# Nanobody binding to a gammaproteobacterial acylphosphatase

A tryptophan on a helix is the most distinctive residue of this site on the target, an acylphosphatase from Gammaproteobacteria. All structures and binding outcomes here are computed predictions, not measurements.

Target sequence: MKKIQVKVNGKVQGVWFRQSTKQVAQELGIVGYAHNLPDSSVDVVAIGEEESIRQLIHFLEKGPELALVTGITISDYHGAGFTSFTTD

Starting nanobody (VHH): QVQLQESGGGLVQAGGSLRLSCAASGNVKNIIISGWYRQAPGKEREFVAGIFRNGGTGYADSVKGRFTISRDNAKNTVYLQMNSLKPEDTAVYYCAVTSLERSPDPRELSYWGQGTQVTVSS

The predicted pose of the binder on its target:
Amino acid sequence: MKKIQVKVNGKVQGVWFRQSTKQVAQELGIVGYAHNLPDSSVDVVAIGEEESIRQLIHFLEKGPELALVTGITISDYHGAGFTSFTTD
Amino acid sequence: QVQLQESGGGLVQAGGSLRLSCAASGNVKNIIISGWYRQAPGKEREFVAGIFRNGGTGYADSVKGRFTISRDNAKNTVYLQMNSLKPEDTAVYYCAVTSLERSPDPRELSYWGQGTQVTVSS
Repeated sequence: MKKIQVKVNGKVQGVWFRQSTKQVAQELGIVGYAHNLPDSSVDVVAIGEEESIRQLIHFLEKGPELALVTGITISDYHGAGFTSFTTD
Repeated sequence: QVQLQESGGGLVQAGGSLRLSCAASGNVKNIIISGWYRQAPGKEREFVAGIFRNGGTGYADSVKGRFTISRDNAKNTVYLQMNSLKPEDTAVYYCAVTSLERSPDPRELSYWGQGTQVTVSS
């Protein structure tokens, strides 16, 4: 299992972005969350198989229906686990 | 490989309606998200409406209540019904999909149509 935290920058705080991220995560068997941050970015925590995590990262970087993303920052996640993928 | 073809654009008076279609062909079985986007002259592309494989939908605030997205799975076609059109809706409308395919190189998650012009006169 790979555990990451991704800060997503851009025009990304629309309901569609977080819901699309949740849909992709659920299709990939990924648990975690997507939450809005006060600085207009989105905080994504993702725990799943390495191949699934790579696909989620690619979606977050370059999804054309989400051409609002300007960049991402990826780090290791060290916090508590999850049983599902949620949004705020 | 997914190919998308938009149709249904045109010129319409304010208050009128249009229905856009997006027909998908190729490897359509792995499409999980379908959507409509638009780009007006001098503006950035923006999200309009989307539909998930499970039927959930989403809309931009500027079109809620006026536009409806729907899907015909037998025809692999997504529709955008646009009612109460305004001059501000004038744009090129693009269909796009997200496909989750098993691949050694998954860089091609998304596919776009060539766009269809919608012009709303005042």

Numbering runs sequentially along each chain, not by an antibody scheme. Each step makes replacements in the incumbent, the best binder so far. Residues belong to the binder unless marked as the target's.

Step 1. In p.Arg53Lys/p.Asp105Thr, the original CDR2 arginine forms a salt bridge with target Glu27, and the CDR3 aspartate has no steady partner. Predicted affinity stays about where it was, and the start remains the incumbent. Lys53 keeps the bridge, suggesting that either positive side chain serves.

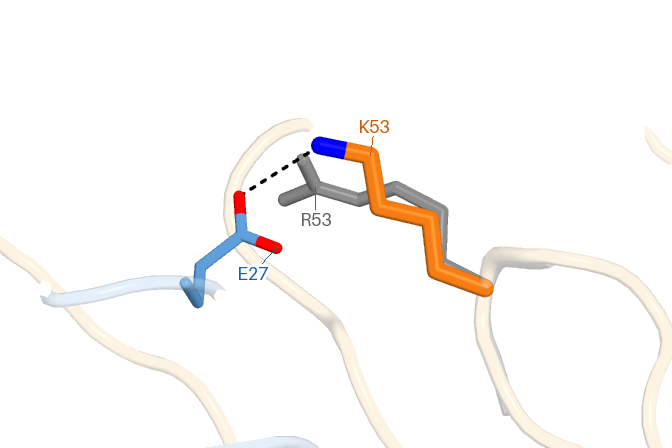
Replacement p.Arg53Lys beside target Glu27, with the old side chain gray, the new orange and target residues blue. Only one of the repeated predictions is pictured each time, with dashes for its possible hydrogen bonds; the description keeps to bonds found in a majority of the models.

Step 2. Before p.Phe52His/p.Arg107Ser, Phe52 in CDR2 lies against target Trp16, Gln19, Ser20 and Gln23, and the Arg107 backbone in CDR3 hydrogen-bonds to target His58. In predicted binding, the pair is a large step backward. No reliable pose emerges; histidine may be too polar for this patch.

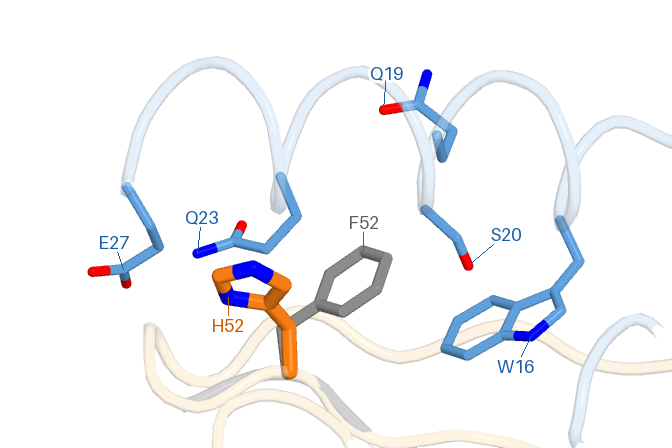
Replacement p.Phe52His, overlaid on the earlier pose, with target Trp16, Gln19, Ser20 and Gln23.

Step 3. The pair p.Asn54Ser/p.Pro106Trp changes a CDR2 asparagine grazing target Gln23 and a CDR3 proline resting on target Gln55. It greatly weakens the predicted interaction. The binder cannot be placed with confidence, perhaps because tryptophan crowds or reshapes the loop.

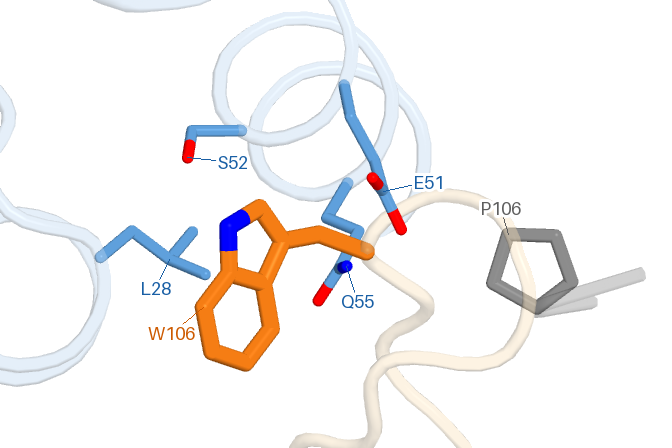
Replacement p.Pro106Trp, overlaid on the earlier pose, with target Leu28, Glu51, Ser52 and Gln55.

Step 4. In p.Arg53Lys/p.Glu108Leu, the old arginine pairs with target Glu27, and the CDR3 glutamate only brushes target His58. The modelled interaction gains strength, and this variant becomes the incumbent. Lys53 retains the bridge, while Leu108 meets target Val24 and Gln55, bonding to the latter through its backbone. Since Lys53 appeared neutral in step 1, the new nonpolar packing is the likelier cause.

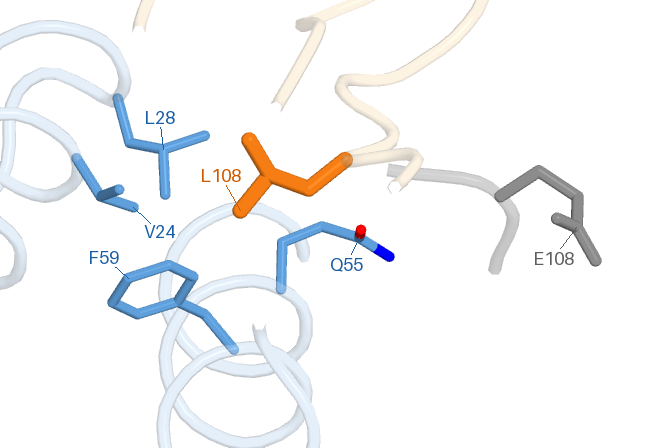
Replacement p.Glu108Leu, the old binder overlaid on the new pose, with target Val24, Leu28, Gln55 and Phe59.

Step 5. The pair p.Gly50Tyr/p.Val97Met enlarges a CDR2 glycine and a CDR3 valine that skim target Trp16 and Pro64, respectively. It makes the binder bind far worse in prediction. The pose is uncertain, and there may be no room for the added bulk.

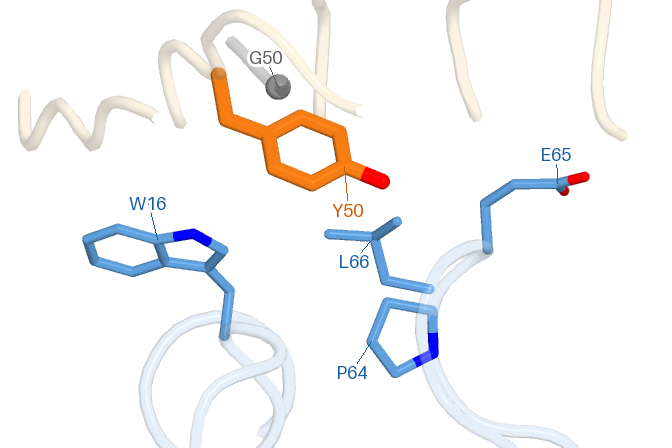
Replacement p.Gly50Tyr with target Trp16, Pro64, Glu65 and Leu66.

Step 6. Both replacements in p.Leu100Ser/p.Arg107His lie in CDR3, where Leu100 covers target Glu27 and Leu28 and Arg107 grazes target Gln55. With them, predicted affinity falls. His107 settles against target Gln55, but Ser100 misses target Leu28 and the Lys53 salt bridge disappears. Those losses plausibly outweigh the gain.

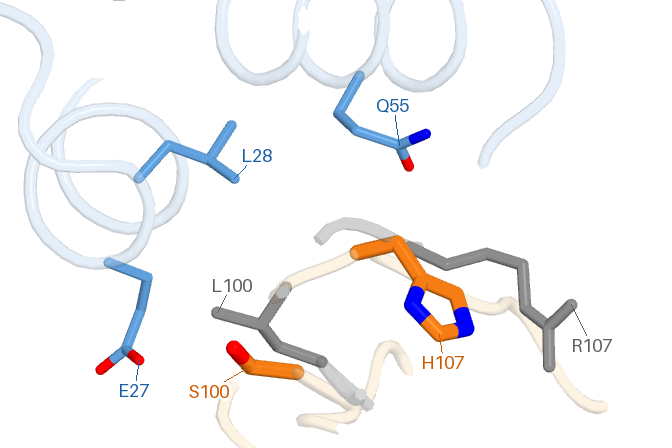
Replacements p.Leu100Ser/p.Arg107His with target Glu27, Leu28 and Gln55.

Step 7. Before p.Phe52Leu/p.Pro106Lys, Phe52 occupies the patch beside target Trp16, and Pro106 touches target Leu28 and Glu51. In computed binding this is neither a gain nor a loss, so the incumbent stays. Leu52 keeps the same partners, suggesting that the aromatic ring is dispensable. Lys106 adds a hydrogen bond to target Ser52 without evident benefit.

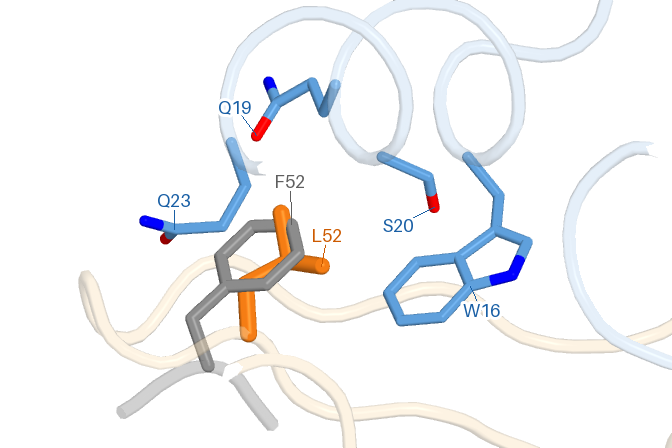
Replacement p.Phe52Leu with target Trp16, Gln19, Ser20 and Gln23.

Step 8. The pair p.Phe52Leu/p.Ser103Thr changes the same phenylalanine and a CDR3 serine with no lasting contact. It strengthens the predicted interaction and is carried forward. Thr103 stays free, while Ile32 reaches target Val24 and the Asn54 backbone bonds to target Gln23. Both contacts also appear in step 7, so they do not explain the different outcome.

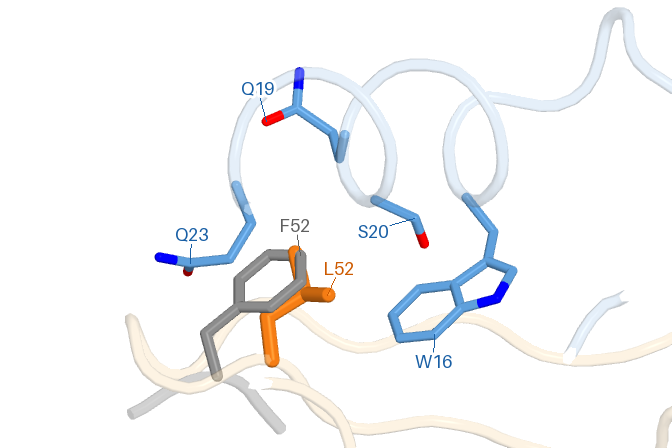
Replacement p.Phe52Leu amid target Trp16, Gln19, Ser20 and Gln23.

Step 9. In p.Ile33Val/p.Leu108Ser, the old CDR1 isoleucine touches target Trp16 and Phe59, and the leucine holds target Gln55. The modelled interaction loses much of its strength, leaving no dependable pose. Both replacements remove nonpolar surface, which probably loosens the fit against the helices.

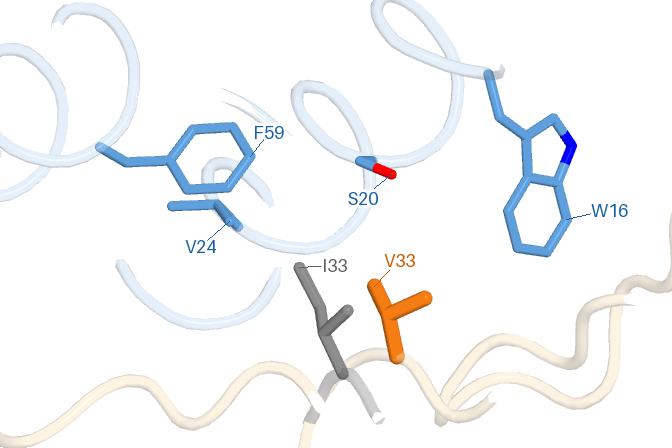
Replacement p.Ile33Val with target Trp16, Ser20, Val24 and Phe59.

Step 10. Before p.Lys53Ser/p.Pro106Asn, Lys53 pairs with target Glu27, and Pro106 lies against target Leu28 and Glu51. The variant is predicted to bind worse. Ser53 trades the salt bridge for a hydrogen bond to target Gln23, Asn106 keeps only target Leu28, and Asp105 sits near the like-charged target Glu51. Poorer charge matching is a plausible cause.

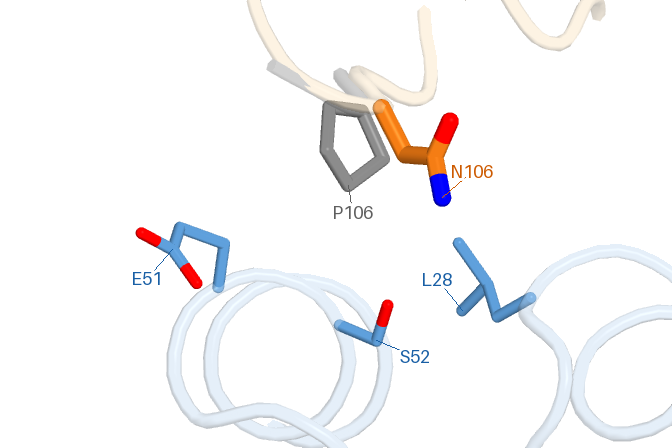
Replacement p.Pro106Asn with target Leu28, Glu51 and Ser52.

Step 11. The pair p.Arg102Phe/p.Ser110Thr alters CDR3, where Arg102 engages both the charge and the backbone of target Glu27 and Ser110 has no steady partner. Predicted affinity falls sharply. Neither new residue holds a contact, which points to the loss of the arginine's bonds.

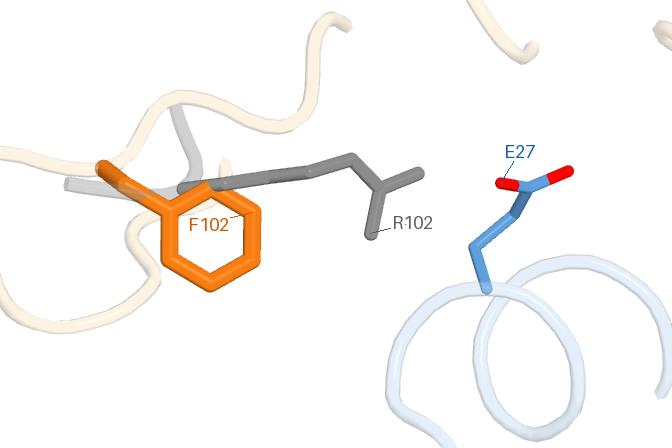
Replacement p.Arg102Phe with target Glu27.

Step 12. In p.Leu108Arg/p.Ser110Arg, arginines replace the leucine on target Gln55 and the free serine. For predicted binding, this is a major setback. No trustworthy pose results; long, charged side chains may suit the surface around target Val24 and Phe59 poorly.

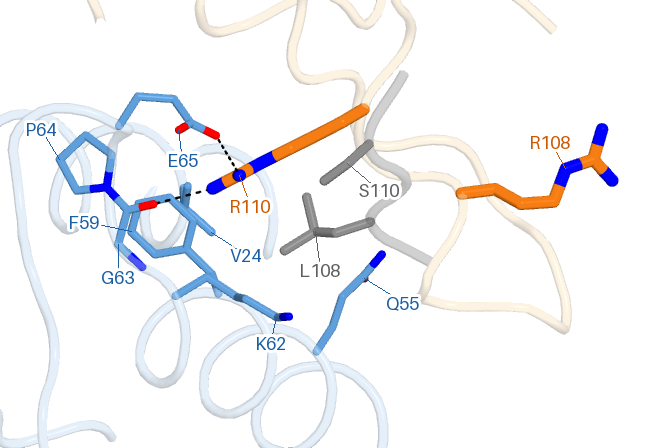
Replacements p.Leu108Arg/p.Ser110Arg with target Val24, Gln55, Phe59 and Lys62 through Glu65.

Step 13. Before p.Asn54Ser/p.Thr98Leu, the Asn54 backbone bonds to target Gln23, and Thr98 in CDR3 hardly reaches target Pro64. The pair strengthens the modelled interaction and joins the incumbent. Ser54 adds a side-chain bond to target Gln23, and Leu98 lies on target Phe59, a likely favorable nonpolar match. Framework Tyr37 and Phe47 gain contacts with target Glu65 and Leu66, respectively.

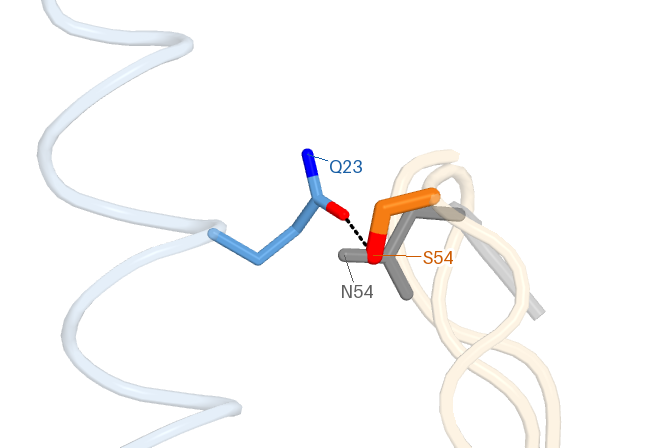
Replacement p.Asn54Ser with target Gln23.

Step 14. The pair p.Ile32Thr/p.Gly58Asp changes a CDR1 isoleucine against target Val24 and Glu27 and a CDR2 glycine skimming target Trp16 and Leu66. The computed interaction loses a great deal of strength, and the pose is unresolved. Both replacements bring polar groups near nonpolar surface, so either could be responsible.

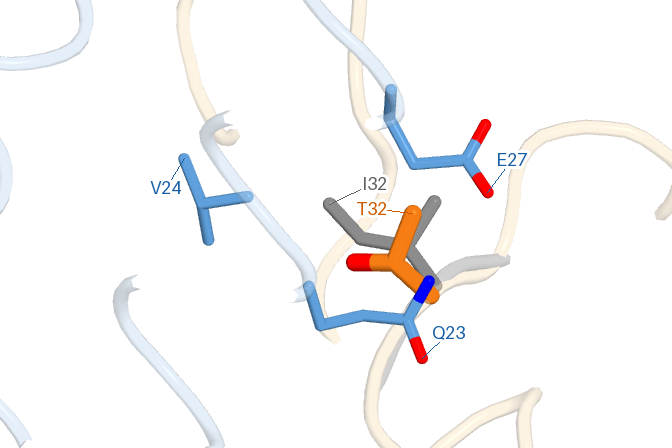
Replacement p.Ile32Thr, overlaid on the earlier pose, with target Gln23, Val24 and Glu27.

Step 15. In p.Ser54Asn/p.Ser110Thr, the first serine bonds to target Gln23 and the second brushes target Lys62. The variant is predicted to bind about the same and is not kept. Asn54 preserves the bonds, suggesting that Leu98 matters more in step 13. The Arg102 salt bridge also lapses, so that bridge alone may not explain step 11.

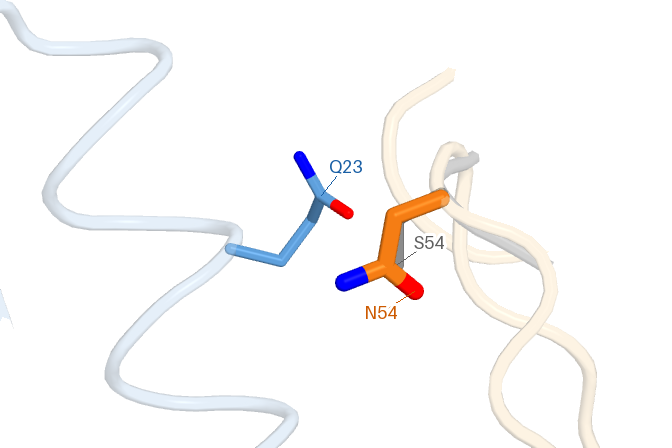
Replacement p.Ser54Asn with target Gln23.

Step 16. Before p.Gly50Val/p.Leu52Lys, Gly50 grazes target Trp16, and Leu52 fills the adjoining patch. Predicted affinity drops steeply, with no reliable pose. Crowding at position 50 would agree with step 5, though burying a charge at 52 could be equally costly.

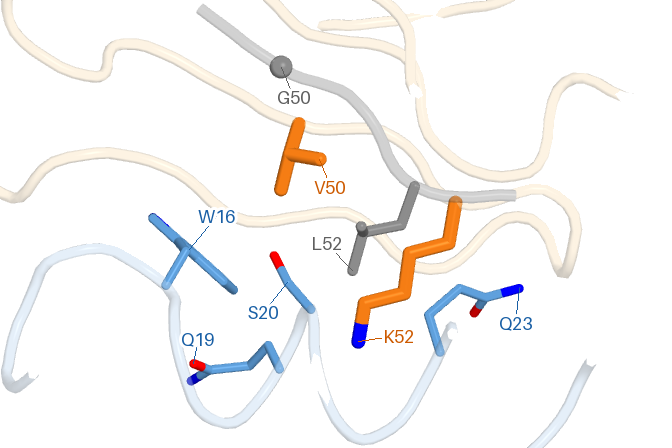
Replacements p.Gly50Val/p.Leu52Lys with target Trp16, Gln19, Ser20 and Gln23.

Step 17. The pair p.Ser54Asn/p.Asp105Thr changes the serine bonded to target Gln23 and an aspartate now touching target Glu51. Predicted binding shows no real gain or loss, and the incumbent stands. Asn54 again keeps the bonds, while Thr105 scarcely reaches target Glu51, so that contact seems to matter little.

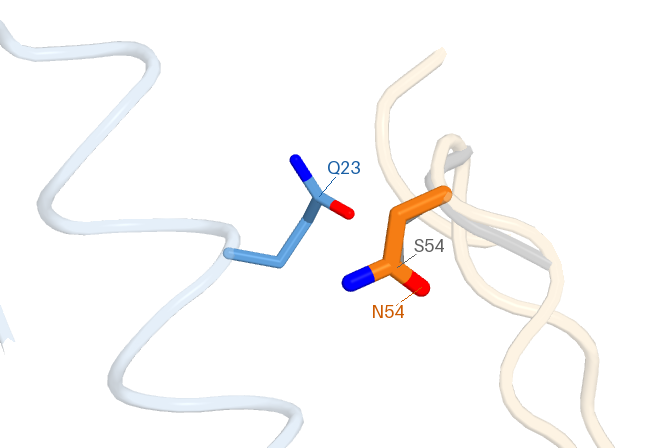
Replacement p.Ser54Asn beside target Gln23.

Step 18. In p.Ile32Leu/p.Ser110Thr, the old isoleucine rests on target Val24 and Glu27, and the serine skims target Lys62. The pair leaves the predicted interaction essentially alone and is not adopted. Thr110 makes no steady contact, and Leu32 keeps both partners, so a similar nonpolar side chain apparently suffices.

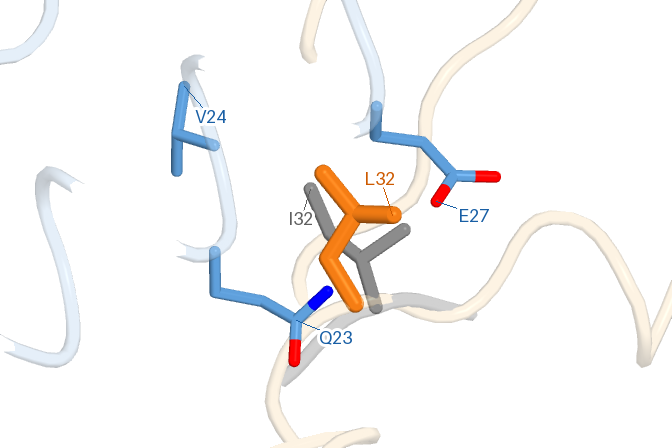
Replacement p.Ile32Leu with target Gln23, Val24 and Glu27.

Step 19. Before p.Arg107Glu/p.Leu108Phe, Arg107 grazes target Gln55, and Leu108 lies against target Val24 and Gln55. The modelled interaction is much weaker than the incumbent's. Glu107 remains marginal. Phe108 adds contact with target Leu28 but loses the backbone bond to target Gln55, and Tyr37 loses its bond to target Glu65. The ring may displace the loop, though the charge reversal could also contribute.

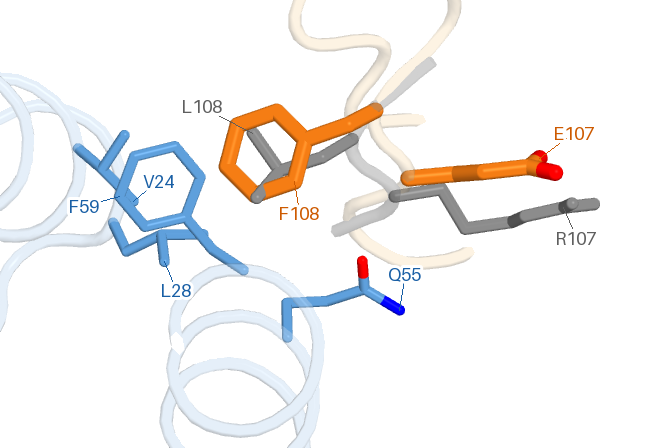
Replacements p.Arg107Glu/p.Leu108Phe with target Val24, Leu28, Gln55 and Phe59.

The best design is the incumbent from step 13, carrying p.Phe52Leu/p.Arg53Lys/p.Asn54Ser/p.Thr98Leu/p.Ser103Thr/p.Glu108Leu. It is predicted to bind far better than the start, with a confidently modelled interface.

Final sequence: QVQLQESGGGLVQAGGSLRLSCAASGNVKNIIISGWYRQAPGKEREFVAGILKSGGTGYADSVKGRFTISRDNAKNTVYLQMNSLKPEDTAVYYCAVLSLERTPDPRLLSYWGQGTQVTVSS

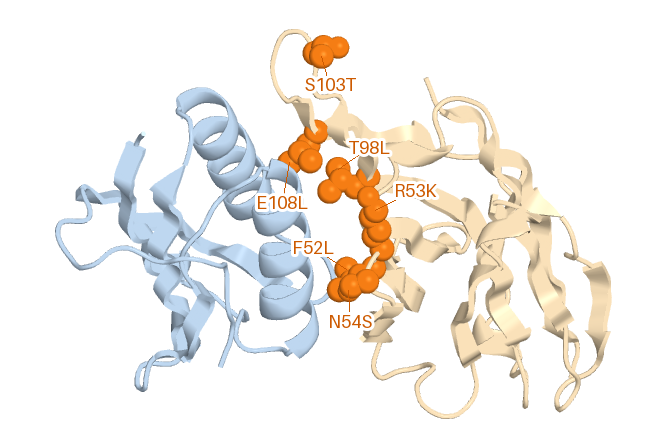
The final complex, target pale blue and binder pale orange, with side chains that differ from the start as orange spheres.

The predictions favor medium-sized nonpolar side chains along the target's helices: Ile33 and Leu52 against target Trp16, isoleucine or leucine at 32 against target Val24, Leu98 against target Phe59, Leu100 against target Leu28, and Leu108 against target Val24 and Gln55. Around this core, they favor positive residues at 53 and 102 facing target Glu27, and serine or asparagine at 54 bonding to target Gln23. Framework Tyr37 and Phe47 cover the target's loop at Glu65 and Leu66.

Because the replacements come in pairs, individual cautions are inferences. The predictions argue against enlarging Gly50, putting polar or charged groups at the nonpolar positions, shortening their side chains, or placing large aromatic rings at 106 or 108.